# Minibinder substitutions against 2-amino-4-hydroxy-6-hydroxymethyldihydropteridine pyrophosphokinase

A phenylalanine on a target loop marks one end of the site on 2-amino-4-hydroxy-6-hydroxymethyldihydropteridine pyrophosphokinase, an enzyme of folate synthesis. From there the surface runs across helices to a patch of strands. Every structure and outcome here is computed, not measured in a lab.

Target sequence: MAAKVSAFIGIGANLGDARVQVEQALAALARLPQSRLTAQSRLFRTAPVDAGGDDFINAVARIETELPAPALLEQLQALELAAGRERPFRNAPRTLDLDLLLYGDQVIDTPALTVPHPRLAQRAFALIPLLQIDPFISIPGHGAAHQFVPRVADQAITKL

Starting binder: YEKELSKLTPKAAEKYIGDFLSMLYNFGGFQLRHGLLKISEVEDFVKESFKPWVKWVQETEARQ

The 64-residue binder meets the site mainly through its second helix and the following loop. Each variant is compared with the parent sequence, the best design up to that point.

## 1. M23E/F30L/L36V

M23E/F30L/L36V is predicted to be very harmful. In the parent, M23 lies against target P135, F136 and H146, F30 sits among I128, V149, V152, A153 and I157, and L36 covers F44 and I157 to K159. The variant has no reliable placement, plausibly because it charges one nonpolar contact and shrinks the others.

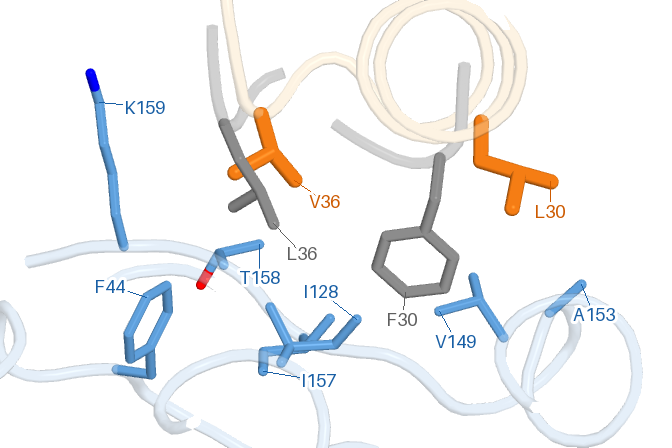
F30L and L36V on the parent's pose near target F44, I128 and I157, with old side chains gray, new ones orange and target residues blue. The close-ups each come from a single predicted structure, whose polar contacts are dashed; a bond that most other predictions lack is treated as absent in the text.

## 2. S22A/F30N/G35M

With S22A/F30N/G35M, the modelled interaction gets much weaker. Binder S22 and G35 only graze target H146 and K159, respectively. Putting a small polar amide in F30's hydrophobic pocket is the likeliest reason that no clear pose emerges.

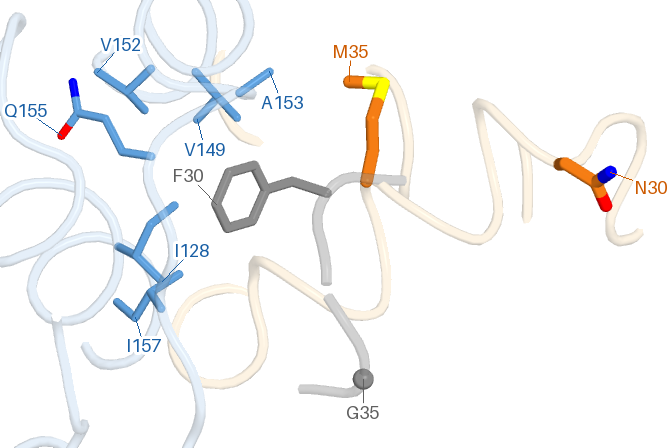
F30N and G35M on the parent's pose, with target I128, V149 and I157.

## 3. L36F/F45T

L36F/F45T underperforms badly in silico and lacks a dependable pose. A rigid ring may not fit where leucine meets the target's strands. Binder F45 has no steady target contact, but threonine there could loosen the binder's own fold.

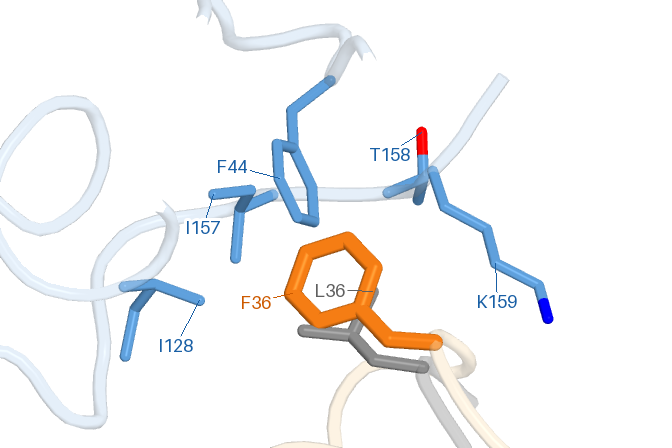
L36F on the parent's pose, beside target F44, I157 and K159.

## 4. D19Y/F20P/L36N

D19Y/F20P/L36N is expected to hurt greatly. In the parent, D19 brushes target F136 and H146, and F20 rests on F136. Proline probably disrupts the second helix, while asparagine makes the contact with the target's strands polar. Either could explain the uncertain placement.

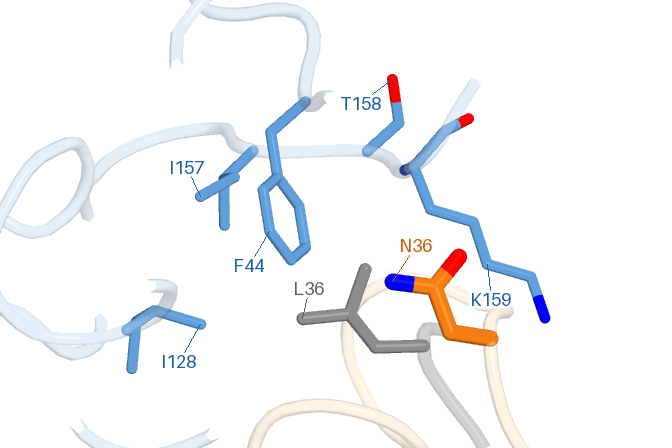
L36N on the parent's pose, beside target F44, I157 and K159.

## 5. S22Y/F30M

S22Y/F30M is predicted to be strongly deleterious, with no convincing pose. Tyrosine may crowd target H146, which serine only skims, and methionine gives up the flat ring in the pocket. Their effects cannot be separated here.

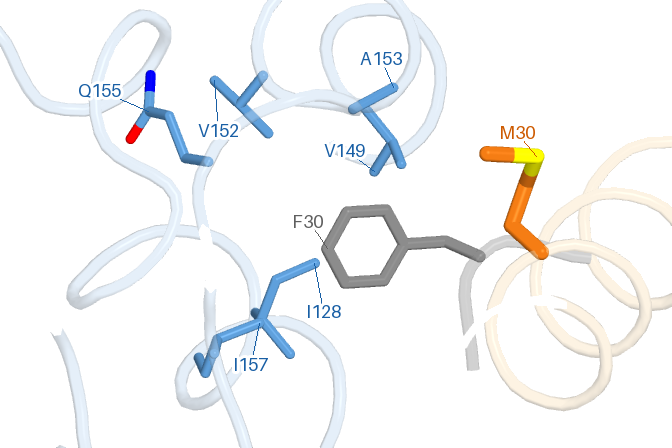
F30M on the parent's pose, among target I128, V149 and I157.

## 6. Y1F/F20R

Y1F/F20R underperforms the parent in silico. Binder Y1 and F20 both lean on target F136, and the variant settles into no clear position. Trading a ring for a charge seems more disruptive than removing a hydroxyl.

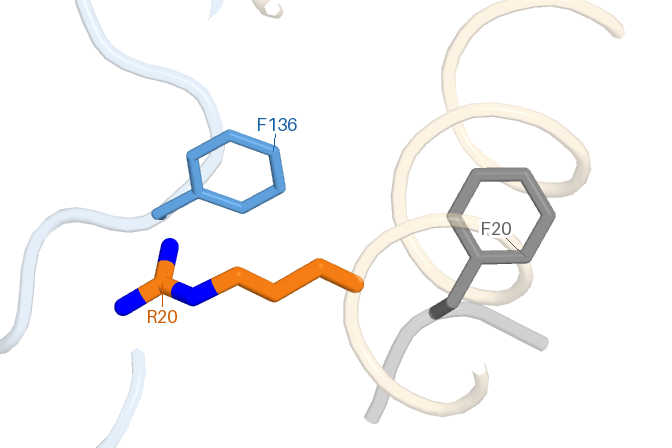
F20R next to target F136.

## 7. M23F/H34N

M23F/H34N is predicted to be very helpful. F23 keeps methionine's partners, target P135, F136 and H146, and a flat ring may suit these cyclic side chains better. N34 loses histidine's hydrogen bond to the target A153 backbone and only brushes Q155 and I157.

Elsewhere, binder P52 now meets target P135, and W53 and W56 reach F136 as Y1 leaves it. F23 is the likelier source of the gain, though it is not tested alone. This variant becomes the parent sequence.

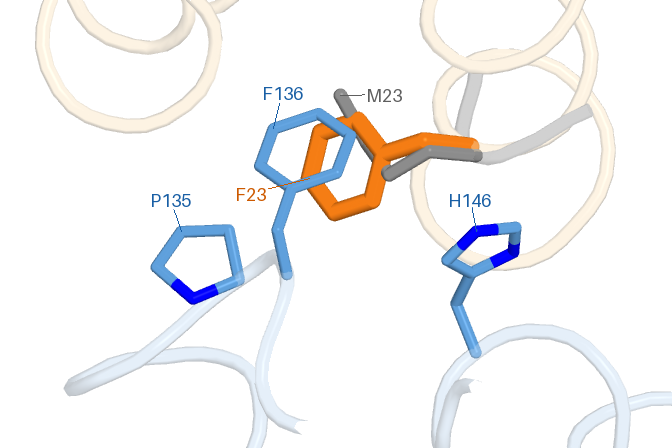
M23F against target P135, F136 and H146.

## 8. F30M/L36I

F30M/L36I is predicted to be neutral. M30 retains target I128, V149 and A153 but loses V152 and I157. I36 stays on target F44, I157 and K159, drops T158 and gains a backbone hydrogen bond to K159.

Methionine is thus tolerated in this setting, so variant 5 may reflect S22Y or its different parent. Neither substitution is kept.

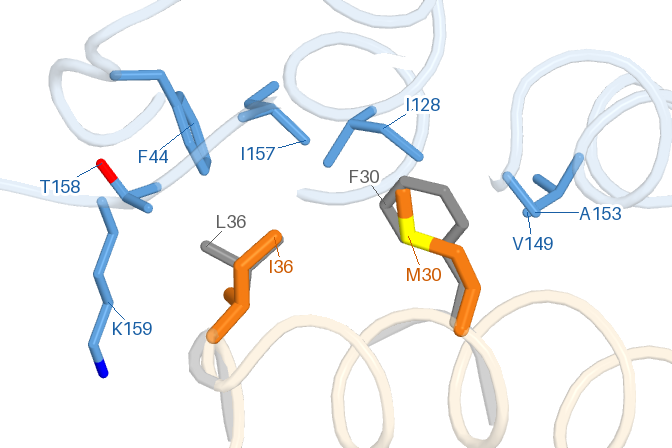
F30M and L36I with target F44, I128, V149, I157 and K159.

## 9. D19L/S49V

The modelled interaction weakens sharply with D19L/S49V. Both new side chains pack on target F136, which the old ones hardly reach. However, binder N26 loses target P150 and binder L36 loses target F44. Extra bulk at one end may tilt the binder away from the rest of the site.

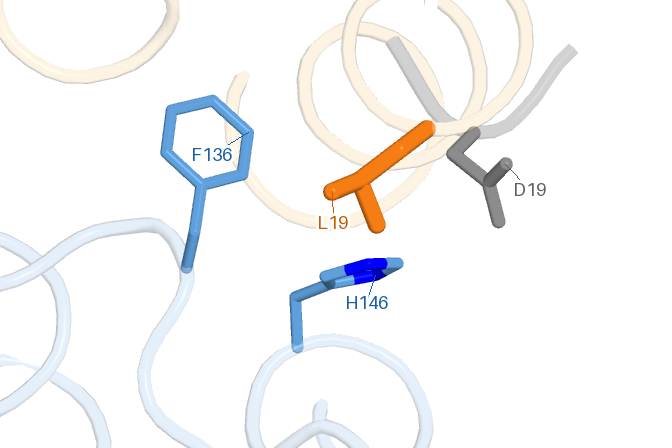
D19L near target F136 and H146.

## 10. F27L/F30L/S49P

F27L/F30L/S49P is expected to hurt severely, and no trustworthy pose remains. Leucines replace both the ring on target I128, L131 and Q132 and the ring in the neighbouring pocket, probably leaving gaps. Proline may also distort the binder's third helix.

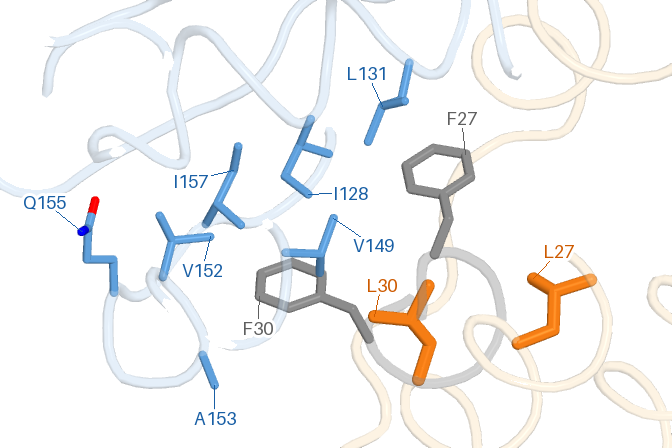
F27L and F30L on the parent's pose, near target I128, L131 and V149.

## 11. E14K/N26L

E14K/N26L outperforms the parent in silico. Position 14 has no steady target contact before or after. L26 gives up asparagine's hydrogen bonds to target H146 but packs on H146, Q147 and P150, while binder S22 gains hydrogen bonds to H146 and Q147.

Leucine appears to supply nonpolar cover as serine takes over the polar role, although a charge effect from K14 remains possible. Both substitutions carry forward.

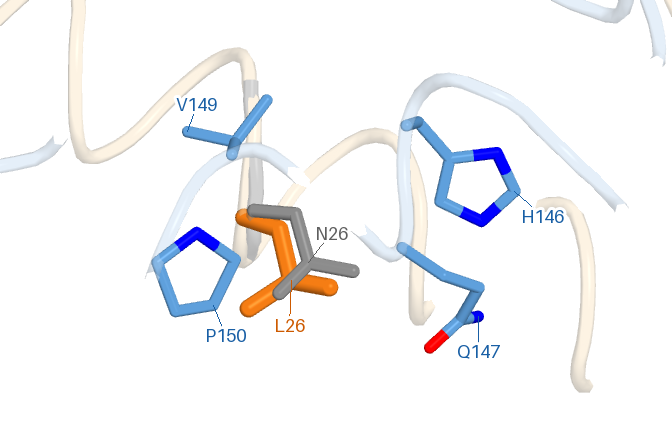
N26L beside target H146, Q147 and P150.

## 12. F23V/F30L

F23V/F30L is predicted to be highly deleterious, leaving the placement unresolved. Valine probably cannot span target P135, F136 and H146, and it is a poor helix former. Leucine likely underfills the pocket at position 30.

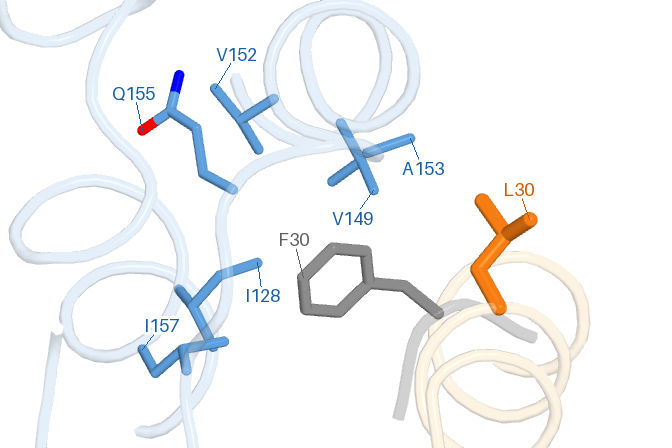
F30L on the parent's pose, among target I128, V149 and I157.

## 13. S22T/L26Y

S22T/L26Y is predicted to be harmful. Y26 touches the same target residues as leucine, but T22 merely rests on H146, without serine's hydrogen bonds to H146 and Q147. Either larger side chain could upset that polar geometry.

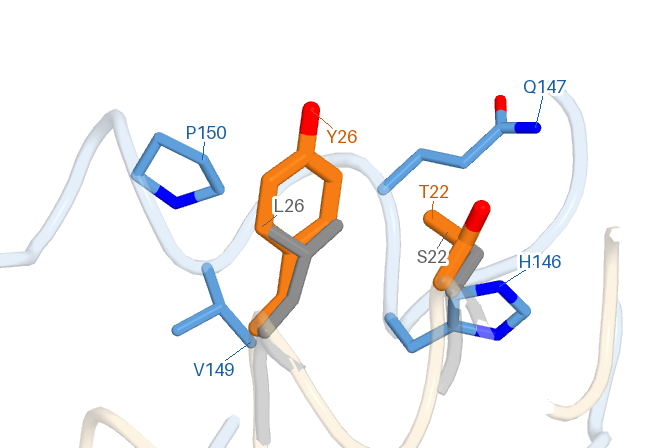
L26Y and S22T near target H146, Q147 and P150.

## 14. F20K/L26F/F30W

F20K/L26F/F30W falls far short of the parent in silico and has no well-defined pose. Binder F20 by now only grazes target F136. Tryptophan may overfill the pocket, especially with another ring a helical turn away at 26, though lysine could contribute.

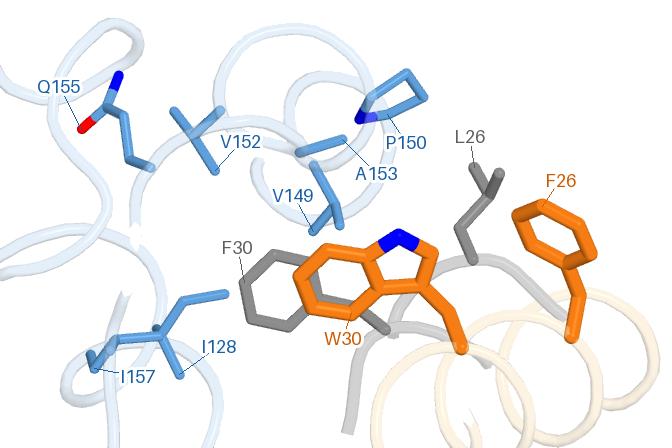
F30W and L26F on the parent's pose, with target I128, V149, P150 and I157.

## 15. F20S/F30R

For F20S/F30R, the modelled interaction is much weaker and no credible pose appears. Arginine would put a charge among target I128, V149 and I157, which is probably costly. Serine also removes a ring that may support the binder's core.

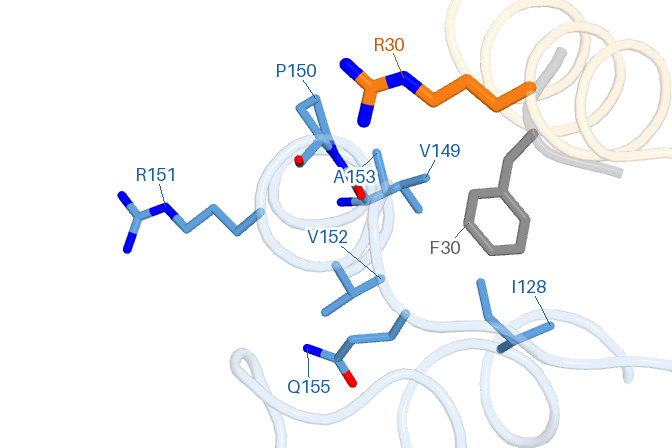
F30R on the parent's pose, near target I128, V149 and V152.

## 16. L26H/K38E

L26H/K38E is expected to hurt. H26 keeps target P150 but loses H146 and Q147, and binder S22 loses its hydrogen bond to Q147. Position 38 barely reaches target K159 with either charge, so histidine's poorer packing is the likelier cause.

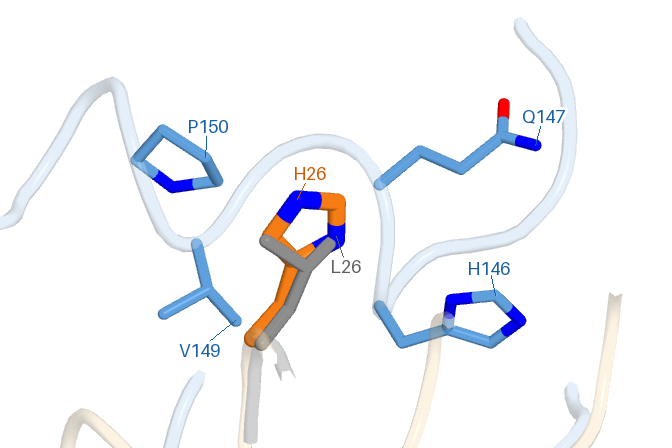
L26H beside target H146, Q147 and P150.

## 17. F27Y/N34H/I39P

F27Y/N34H/I39P is predicted to be beneficial. Y27 still packs on target I128 and L131 and adds hydrogen bonds to the backbone of I128 and Q132. The restored H34 packs on target A153 and I157 and hydrogen-bonds to the backbone of A153 and Q155, a reach asparagine lacks.

Position 39 stays clear of the target, though proline may suit the start of the third helix. This variant is the new parent.

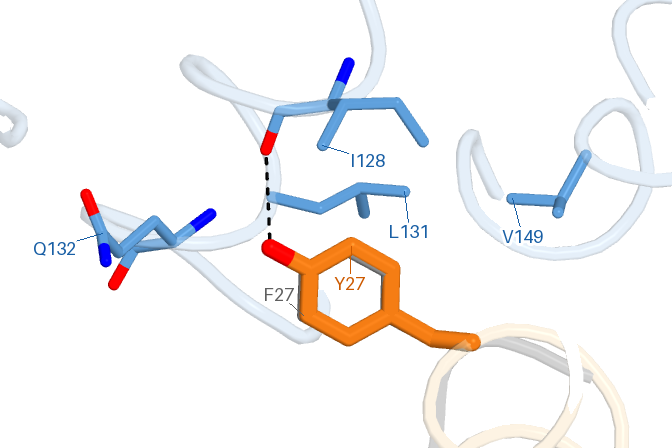
F27Y with target I128, L131 and Q132.

## 18. Y1F/Y27F

Y1F/Y27F is predicted to be harmless. Position 1 stays off the target. F27 loses the hydroxyl's hydrogen bonds but packs on target I128, L131 and Q132. The ring therefore seems to be what matters, and the previous gain probably owes more to H34 or P39. The parent is retained.

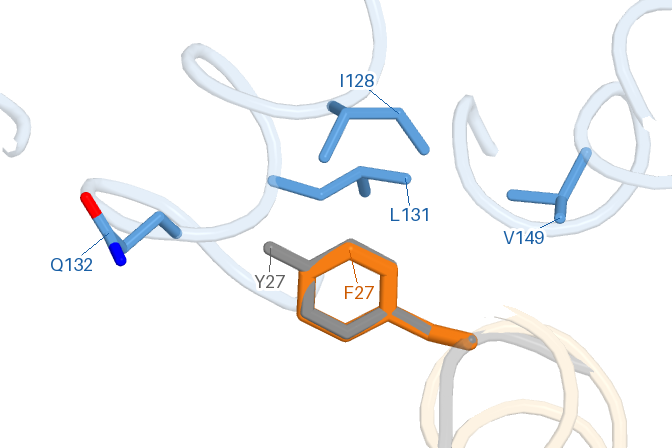
Y27F with target I128, L131 and Q132.

## 19. S22G/P52L

S22G/P52L underperforms in silico. Glycine cannot make serine's hydrogen bonds to target H146 and Q147, and it tends to destabilize helices. L52 keeps target P135 but loses proline's contact with F136. Either loss could matter, and neither substitution is adopted.

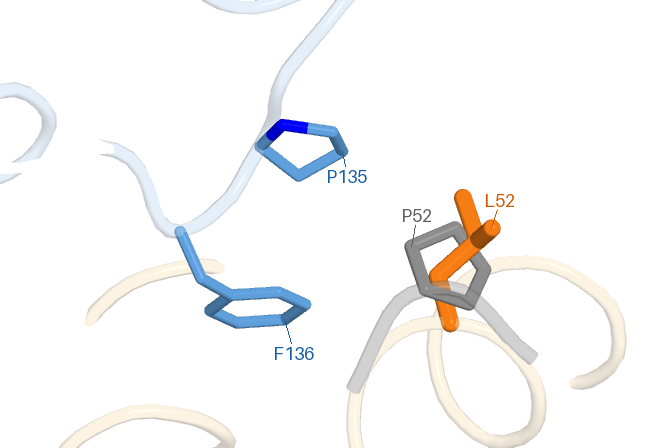
P52L near target P135 and F136.

## The best design

Variant 17 is the best overall. It carries E14K/M23F/N26L/F27Y/I39P relative to the start, which it far outperforms in silico, and its interface is predicted with confidence.

Final binder: YEKELSKLTPKAAKKYIGDFLSFLYLYGGFQLRHGLLKPSEVEDFVKESFKPWVKWVQETEARQ

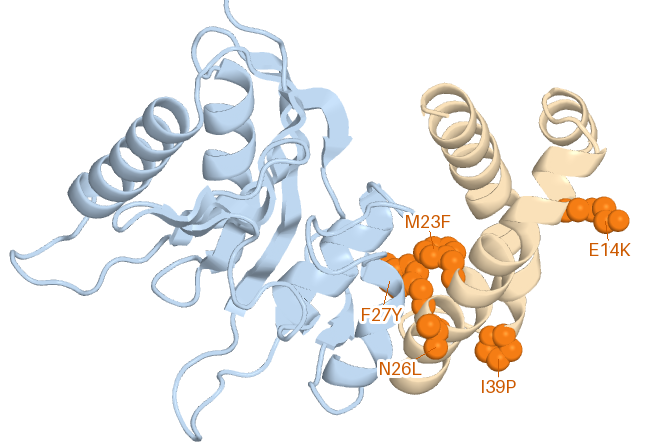
The final complex, with the target pale blue, the binder pale orange and side chains that differ from the start as orange spheres.

## What this target wants

The predictions favor a hydrophobic stripe along the binder's second helix: phenylalanine at 23 against target P135, F136 and H146, leucine at 26 against H146, Q147 and P150, and phenylalanine or tyrosine at 27 against I128 and L131. Phenylalanine at 30 fills the pocket between target I128, V149 and I157, and leucine at 36 covers target F44 and the I157 strand. Methionine at 30 with isoleucine at 36 is a tolerated pair.

At the edges, the models favor a small serine at 22 for hydrogen bonds to target H146 and Q147, and histidine at 34 for the target backbone at A153 and Q155. Binder P52, W53 and W56 gather around target F136.

Changes to avoid, all judged from combined substitutions, are leucine, tryptophan, or polar or charged residues at 30; valine or glutamate at 23; rings at 26; and valine, phenylalanine or asparagine at 36. The predictions also disfavor replacing S22, introducing proline inside a helix, and adding hydrophobic bulk at 19 and 49.